# Design review: a minibinder against a Poeciliinae SH2 domain-containing protein

The starting design is a helical minibinder of 65 residues that sets two helices and a loop against an SH2 domain-containing protein from Poeciliinae.

Target: METEGAAVRSIYYGRIGSKVTEKLLEMFGRDGSFLLRDSETVPGAYCLCVRKAPFVHTYRLERDGGGWYLQDLRGRLLRFGTVESLINHYRSHPTCHQGVAPLSIPLDRAMVPSNWIQGLVYMEMNGGSSQSGQ

Starting binder: MKVEEYIEIIEELQSPEDVSAFILERKGEIPKEDLEIIFNYLEEQDDGSFSYYSVAKYLKKKLKR

Predicted complex (target, then binder):
Amino acid sequence: METEGAAVRSIYYGRIGSKVTEKLLEMFGRDGSFLLRDSETVPGAYCLCVRKAPFVHTYRLERDGGGWYLQDLRGRLLRFGTVESLINHYRSHPTCHQGVAPLSIPLDRAMVPSNWIQGLVYMEMNGGSSQSGQ
Amino acid sequence: MKVEEYIEIIEELQSPEDVSAFILERKGEIPKEDLEIIFNYLEEQDDGSFSYYSVAKYLKKKLKR
């Protein structure tokens, strides 16, 4: 497992899901705000999530033997040795890659109280167990 | 058009703007029951080049009026 530097760790929110992600970006972000989270559907993958109103754009981040890359981008797949270098590239070249929303403002975890994040994730997990069926 | 066919088309679209436009252009053709199935599908997706959850949220707001 590769350890990223402080810049990546400060925007890594773990397994918070898409609903919590949208709430965080809505409440604490602005257009161009971005964060990193675990993929809920692909084990070992991550999601780079970027606010571009009215949507949150989510790019699956995966690694292979050649390095880290964003899946499903049109055009060529660039590979990077670290997640930080990948992010820095797409921040520096927003017009070079079709379909990539601008990565303008990292949403630093320090701006969000950890109690608030944990409480919101807990509510989504338990509130969602209230069911209309199976 | 059956709901499964709508979902197949949505899966081929490349952006949240395209998905939202596709549904909004056909809002009068899609039964409300099928819209609900489409929204549930979108809310459960977490992969690809955009979050389908934000598309579902946007469409529910636009179509709720």
């Amino acid at each position: 497992m590769e350890t990223e530097g402080a810049a990546v760790r400060s925007i890594y929110y773990g397994r918070i899901g898409s609903k919590v992600t949208e709430k965080l970006l809505e409440m604490f972000g602005r257009d161009g705000s971005f964060l990193l989270r675990d993929s809920e559907t692909v084990p070992g993958a991550y999601c780079l999530c970027v606010r571009k109103a009215p949507f949150v754009h989510t790019y699956r981040l995966e690694r292979d033997g050649g390095g880290w890359y964003l899946q499903d981008l049109r055009g060529r797949l660039l590979r990077f040795g670290t997640v930080e270098s990948l992010i820095n590239h797409y921040r520096s070249h927003p017009t070079c890659h079709q379909g990539v929303a601008p990565l303008s403002i990292p949403l630093d975890r320090a701006m969000v109280p950890s109690n608030w994040i944990q409480g919101l994730v807990y509510m989504e997990m338990n509130g969602g167990s209230s069911q209309s069926g199976q | 058009m059956k709901v499964e066919e709508y979902i197949e088309i949505i899966e081929e679209l490349q952006s949240p703007e395209d998905v939202s436009a596709f549904i909004l252009e056909r809002k009068g053709e899609i039964p409300k029951e099928d819209l609900e199935i489409i929204f549930n599908y979108l809310e459960e997706q977490d992969d690809g080049s955009f979050s389908y959850y934000s598309v579902a949220k946007y469409l529910k707001k636009k179509l709720k009026r």

The binder's helix 2 (Pro16, Glu17, Ser20) and helix 4 (Ser54, Val55, Tyr58) gather around Phe55 on a target strand. Binder Tyr53 and Lys57 face a target helix carrying Lys19, Glu22 and Glu26, while the binder's loop residues Asp46 and Asp47 pair with target Arg37 and Arg60, respectively.

All structures and changes in binding described here are predictions rather than measurements. Each design is made from the running best and compared with it, and its changes are dropped unless stated otherwise.

## 1. Q14L/D18E/F50P

Q14L/D18E/F50P is predicted to be advantageous and becomes the running best. Binder Leu14 rests against target Arg74 as glutamine did, and position 18 still has no steady partner. In the binder's loop, Pro50 loses a backbone hydrogen bond to target Thr58, Gly48 loses one to target Arg60, and Asp46 loses its salt bridge. Binder Asp47 settles against target Ser39, but the contacts do not readily explain the gain.

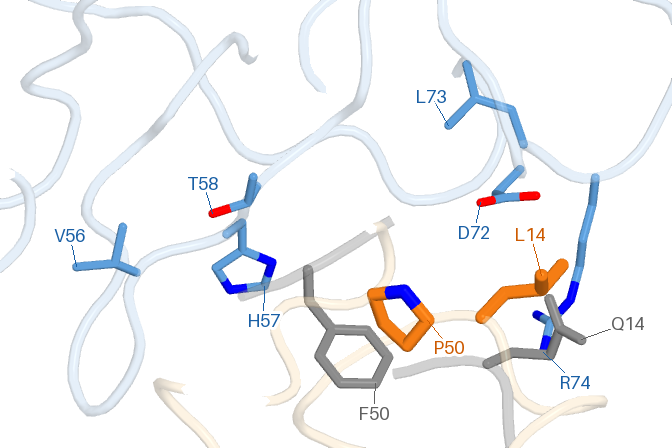
Q14L and F50P near target Thr58 and Arg74, with old side chains gray, new ones orange and target residues blue. These views use one predicted model apiece and draw its polar contacts as dashes; the discussion ignores those that don't recur across predictions.

## 2. S49Q/Y53I/K57E

S49Q/Y53I/K57E is computed to be unfavorable. Binder Ile53 keeps the tyrosine's neighbors, while Gln49 only grazes target Asp72, against which serine rested. Binder Lys57 pairs with target Glu22 in the running best, and glutamate loses that salt bridge. Placing an acid beside an acidic patch plausibly contributes.

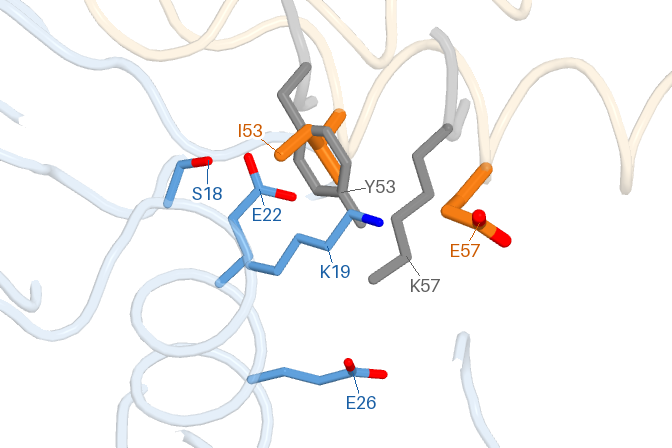
Y53I and K57E beside target Lys19, Glu22 and Glu26.

## 3. E17R/D46Y/Y53R

E17R/D46Y/Y53R is predicted to be severely damaging, and the binder cannot be placed reliably. In the running best, binder Glu17 forms a salt bridge with target Lys52, and Tyr53 lies against target Lys19. Arginine at either position could bring like charges together.

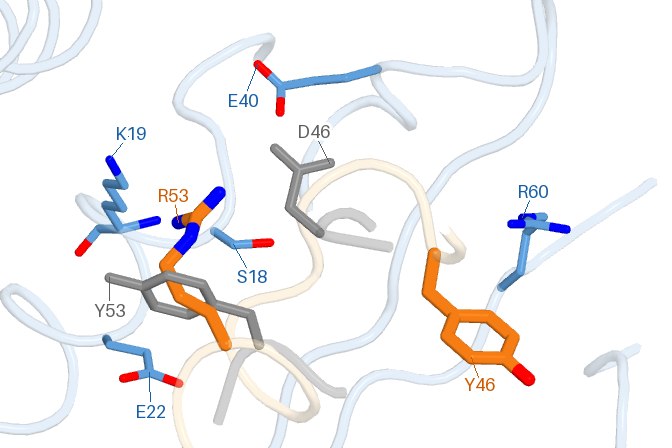
D46Y and Y53R laid onto the earlier pose, near target Lys19, Glu22 and Glu40.

## 4. P16I/Y58I

P16I/Y58I is predicted to destabilize the complex, leaving its geometry uncertain. Binder Pro16 and Tyr58 both touch target Phe55 beforehand, from different helices. Branched isoleucine may fit that surface less well than one or both rings.

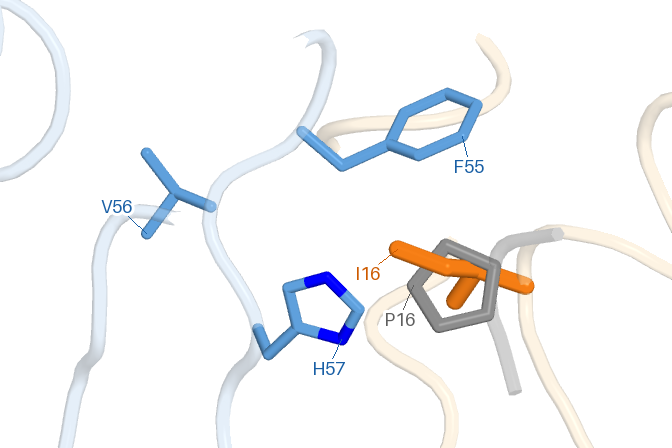
P16I beside target Phe55, Val56 and His57.

## 5. E17Y/D46Y

E17Y/D46Y is predicted to be neutral. Binder Tyr17 gives up the salt bridge to target Lys52 but lies against target Phe55 and His57. Binder Tyr46 keeps a backbone hydrogen bond to target Arg37, which gains a salt bridge from binder Asp47. These exchanges may roughly cancel.

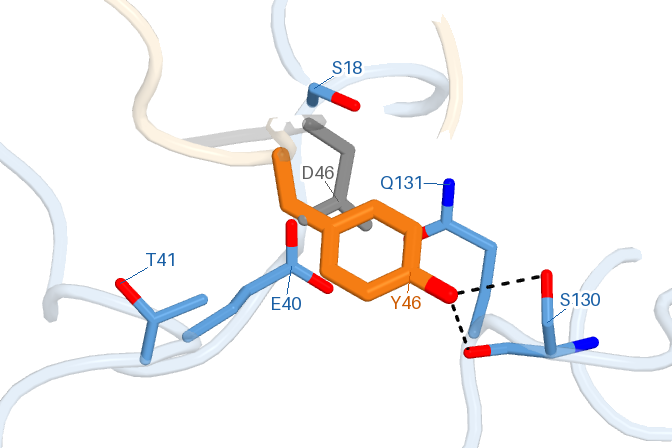
D46Y near target Ser18, Glu40 and Thr41.

## 6. E18D/S20L/P50Q

The combination E18D/S20L/P50Q is computed to be unfavorable, with no dependable binding geometry. Of the binder residues replaced, only Ser20 has a steady partner, target Phe55. Leucine might fit poorly there, although losing proline could also loosen the loop.

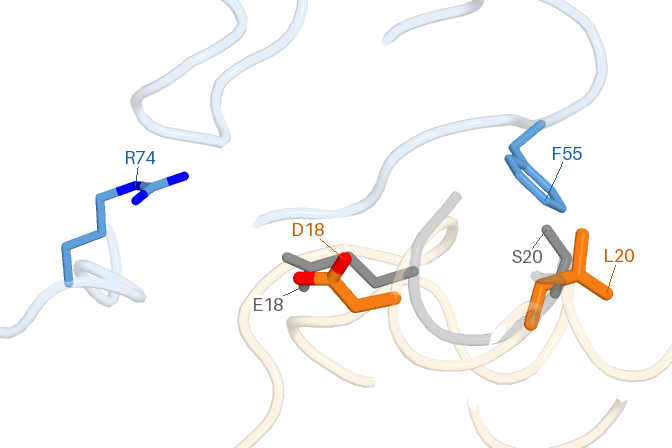
S20L and E18D with target Phe55 and Arg74.

## 7. S51Y/Y53W/V55I

S51Y/Y53W/V55I is predicted to be deleterious, and its new contacts are unresolved. Binder Ser51 normally hydrogen-bonds to the target backbone at Val56 and Thr58, while binder Tyr53 meets the target helix and Val55 meets target Phe55. Every change adds bulk, so crowding is a reasonable guess.

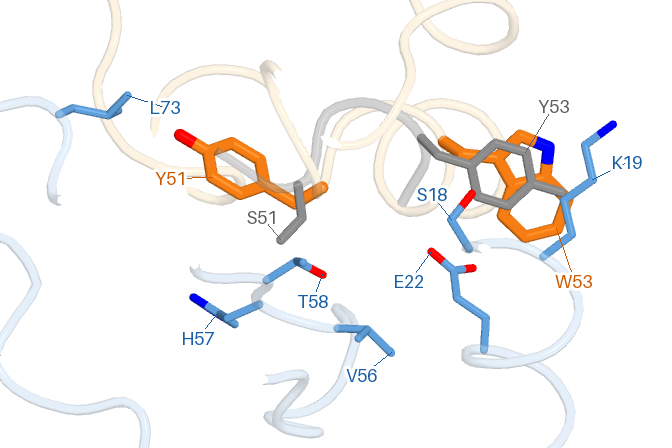
S51Y and Y53W near target Lys19, Glu22, Val56 and Thr58.

## 8. E18M/D47R/S54D

E18M/D47R/S54D is predicted to destabilize the complex greatly, and no trustworthy pose emerges. Arginine replaces binder Asp47, which hydrogen-bonds to target Ser39 and Thr41 near the target's arginines. Aspartate replaces binder Ser54, a hydrogen-bond partner of target Glu22. Either change could introduce charge repulsion.

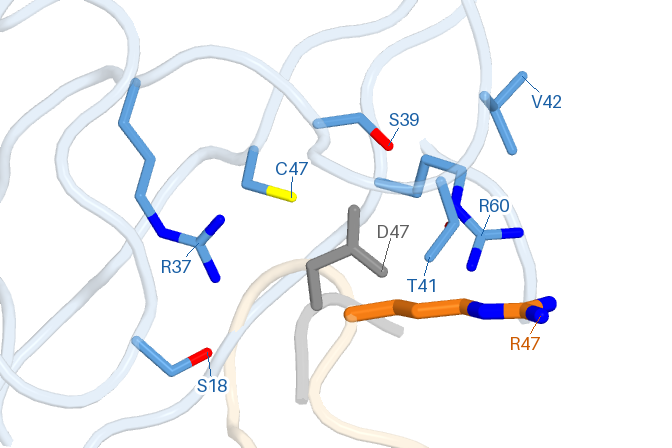
D47R laid onto the earlier pose, among target Arg37, Ser39, Thr41 and Arg60.

## 9. E17D/D47R/Y53H

E17D/D47R/Y53H is predicted to be damaging, with the binder's placement in doubt. Binder position 47 again turns positive in basic surroundings. The shorter Asp17 may also struggle to reach target Lys52, and histidine offers the target helix less surface than tyrosine.

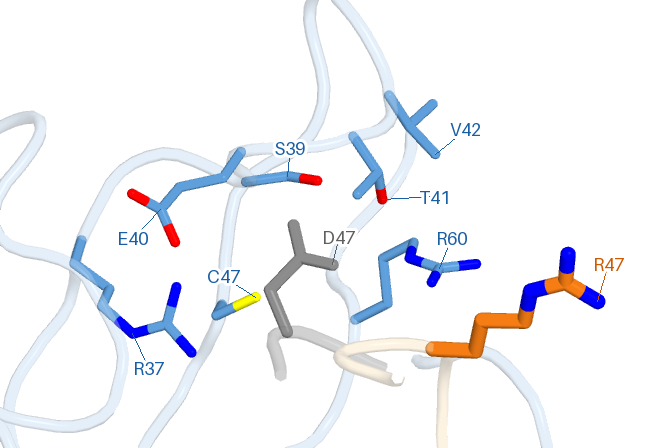
D47R superimposed on the earlier pose, with target Arg37, Glu40 and Arg60.

## 10. E18K/D47A/Y53W

E18K/D47A/Y53W is computed to be strongly unfavorable and yields no reliable arrangement. Alanine cannot make the side-chain hydrogen bonds that link binder Asp47 to target Ser39 and Thr41. That loss may matter, though the larger ring at binder position 53 and the charge reversal at 18 could share the blame.

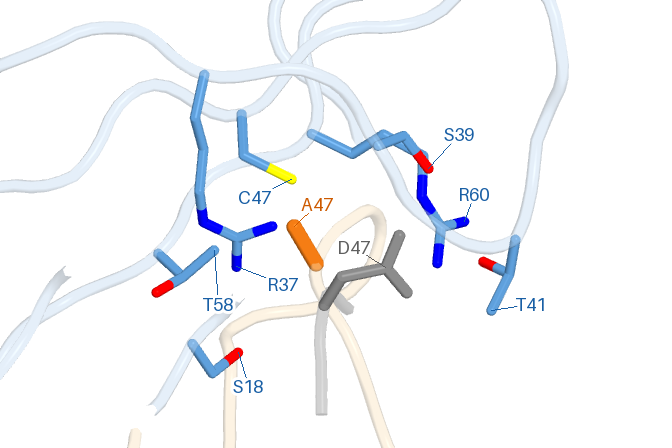
D47A laid onto the earlier pose, near target Ser39, Thr41 and Arg60.

## 11. E17D/S20M/Y53G

E17D/S20M/Y53G is predicted to be highly deleterious, and how it would sit is unclear. Glycine removes the binder ring that covers target Ser18, Lys19 and Glu22, and it tends to weaken helices. The other changes alter binder residues bordering target Phe55, so both patches may suffer.

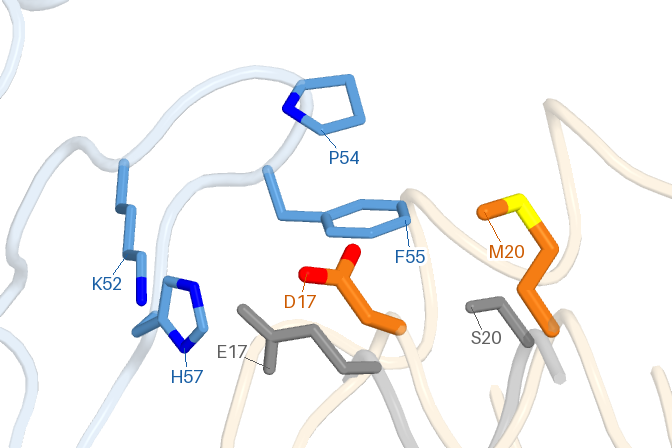
E17D and S20M beside target Lys52, Phe55 and His57.

## 12. D46P/Y53F

D46P/Y53F is predicted to be tolerated, with no clear gain or loss. Binder Phe53 still contacts target Lys19 and Glu22, suggesting that the hydroxyl is dispensable here. Binder Pro46 only brushes target Arg37 in place of a backbone hydrogen bond, but binder Asp47 gains a salt bridge to that arginine, perhaps compensating.

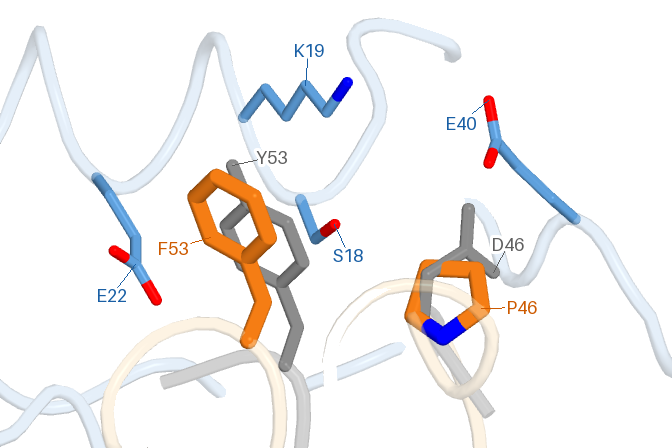
Y53F and D46P with target Ser18, Lys19, Glu22 and Glu40.

## 13. P16A/S54D/K57L

P16A/S54D/K57L is computed to be very unfavorable, without a credible pose. Binder Ser54 and Lys57 both engage target Glu22 in the running best. Adding an acid while removing the lysine probably makes that region repulsive, and binder Ala16 offers target Phe55 less surface than proline.

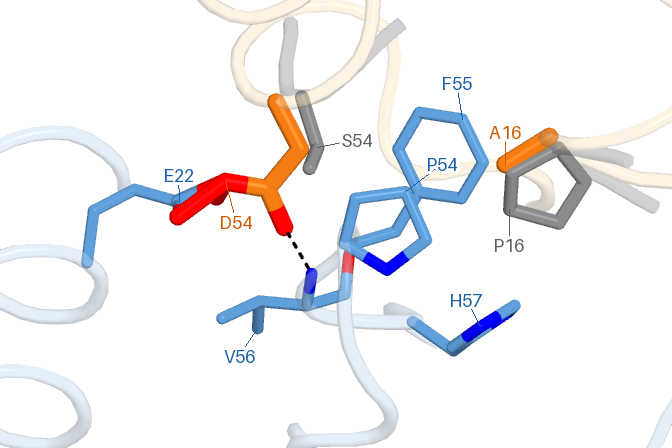
S54D and P16A near target Glu22, Phe55 and Val56.

## 14. E17D/E18K/S49D

E17D/E18K/S49D is predicted to destabilize the complex, whose structure becomes uncertain. Binder Ser49 lies against target Asp72, where another aspartate could be repelled. Shortening binder Glu17 may also disturb its links to target Lys52 and His57.

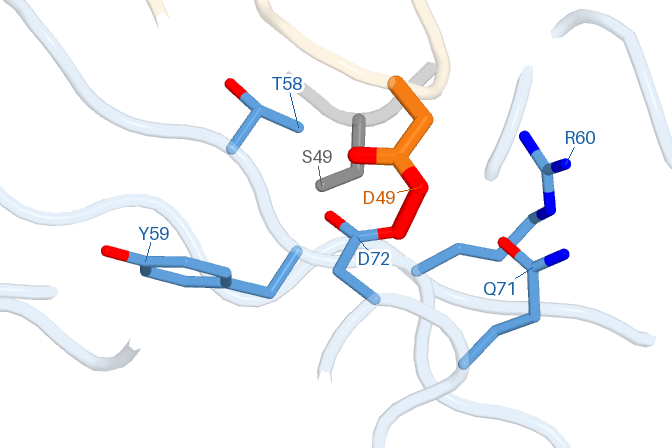
S49D beside target Thr58, Arg60 and Asp72.

## 15. S20A/D47L

The pair S20A/D47L is predicted to be deleterious, and the new interface cannot be read with confidence. Leucine resembles binder Asp47 in shape, but its side chain cannot hydrogen-bond to target Ser39 or Thr41. That seems the likelier cost, though binder Ser20 also loses its hydroxyl beside target Phe55.

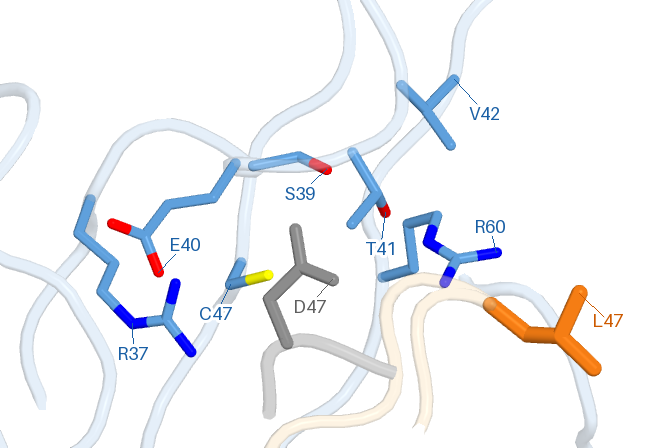
D47L laid onto the earlier pose, among target Arg37, Ser39, Thr41 and Arg60.

## 16. Q45H/K57Y

Q45H/K57Y is predicted to be strongly beneficial, and both changes enter the running best. Binder Tyr57 trades lysine's salt bridge with target Glu22 for packing against that residue and a hydrogen bond to target Glu26. Binder Lys61 also gains a salt bridge to Glu26, so the acidic patch still has a positive partner. Binder position 45, in helix 3, has no steady contact before or after, which points to the tyrosine without isolating it.

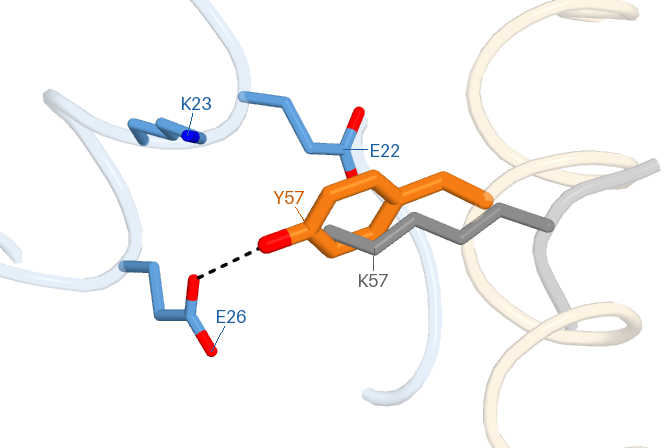
K57Y beside target Glu22, Lys23 and Glu26.

## 17. G28N/D46P

G28N/D46P is computed to be unfavorable. In the new running best, binder Asp46 hydrogen-bonds to target Ser18 and forms a salt bridge with target Arg37, whereas proline bonds to them only through backbone. Binder Asp47 shifts its salt bridge from target Arg60 to Arg37. Since design 12 tolerates proline, the cost may reflect the altered loop contacts, or binder Asn28, which has no steady target partner.

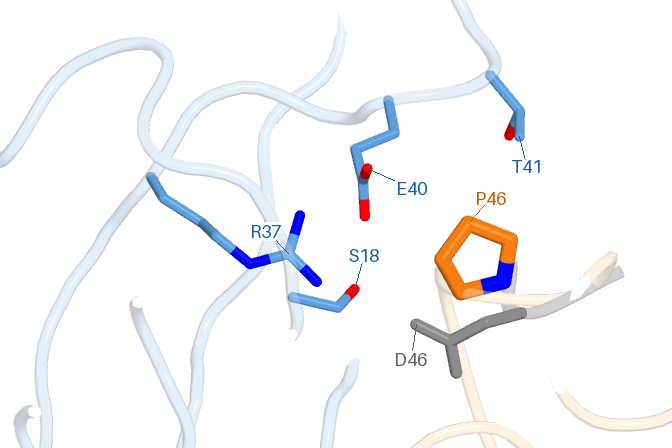
D46P with target Ser18, Arg37, Glu40 and Thr41.

## 18. E17R/D46E/Y53F

E17R/D46E/Y53F is predicted to be severely damaging. Binder Arg17 scarcely reaches target Phe55, against which glutamate rested. Binder Glu46 loses the salt bridge to target Arg37 and approaches the like-charged target Glu40, while binder Ser49 loses its backbone bond to target Thr58. Binder Phe53 stays on the target helix, making the other changes likelier causes.

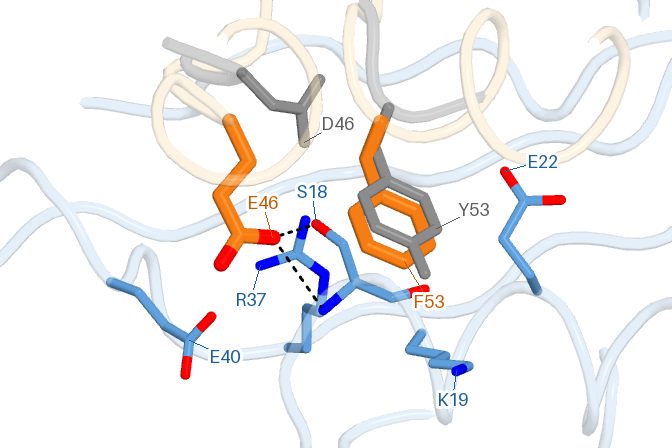
D46E and Y53F near target Ser18, Lys19, Arg37 and Glu40.

## 19. V19I/K64L/R65Q

V19I/K64L/R65Q is predicted to stabilize the complex and is carried forward. Binder position 19 lies in helix 2, and 64 and 65 form the tail. None touches the target steadily before or after, so the contacts leave this gain unexplained.

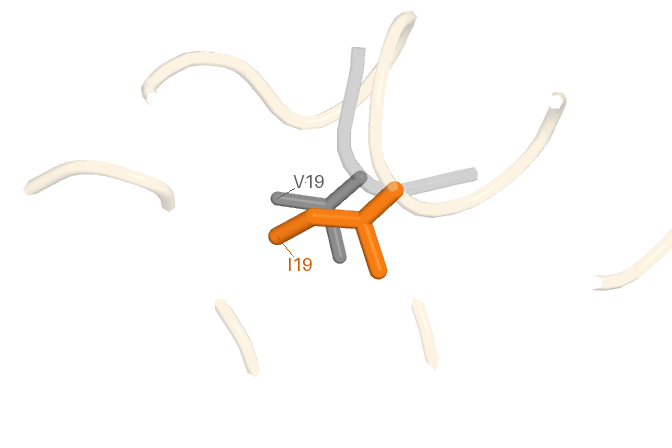
V19I, with no target residue close enough to be drawn.

## The best design and what the target wants

Design 19 is the overall best, carrying Q14L/D18E/V19I/Q45H/F50P/K57Y/K64L/R65Q. Its interface is confidently modelled, and its predicted binding is far more favorable than that of the start.

Final binder: MKVEEYIEIIEELLSPEEISAFILERKGEIPKEDLEIIFNYLEEHDDGSPSYYSVAYYLKKKLLQ

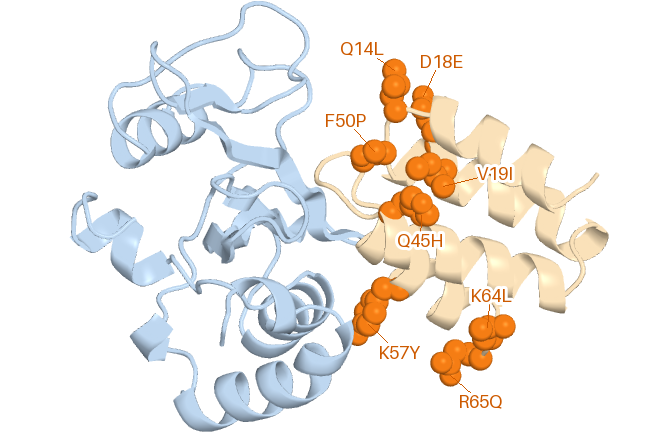
The whole final complex, with the target pale blue, the binder pale orange and side chains that differ from the start as orange spheres.

The predictions favor a close fit around target Phe55, supplied by binder Pro16, Glu17, Ser20, Val55 and Tyr58. Tyrosine appears tolerated at binder position 17, whereas every design with arginine or aspartate there fares worse. Small hydrogen-bonding side chains at binder positions 51 and 54 suit the backbone of the target strand.

Along the target helix, the predictions favor tyrosine at binder position 53, with phenylalanine a possible substitute, and binder Tyr57 backed by Lys61 opposite target Glu22 and Glu26. In the binder's loop they favor Asp47, facing target Thr41 and Arg60. Binder position 46 looks more permissive, although aspartate is the safest choice once His45 and Tyr57 are present.

Because the changes come in groups, these preferences remain inferences. The predictions argue against acids at binder positions 49, 54 and 57, positive or nonpolar side chains at 47, and added bulk at 20 and 51.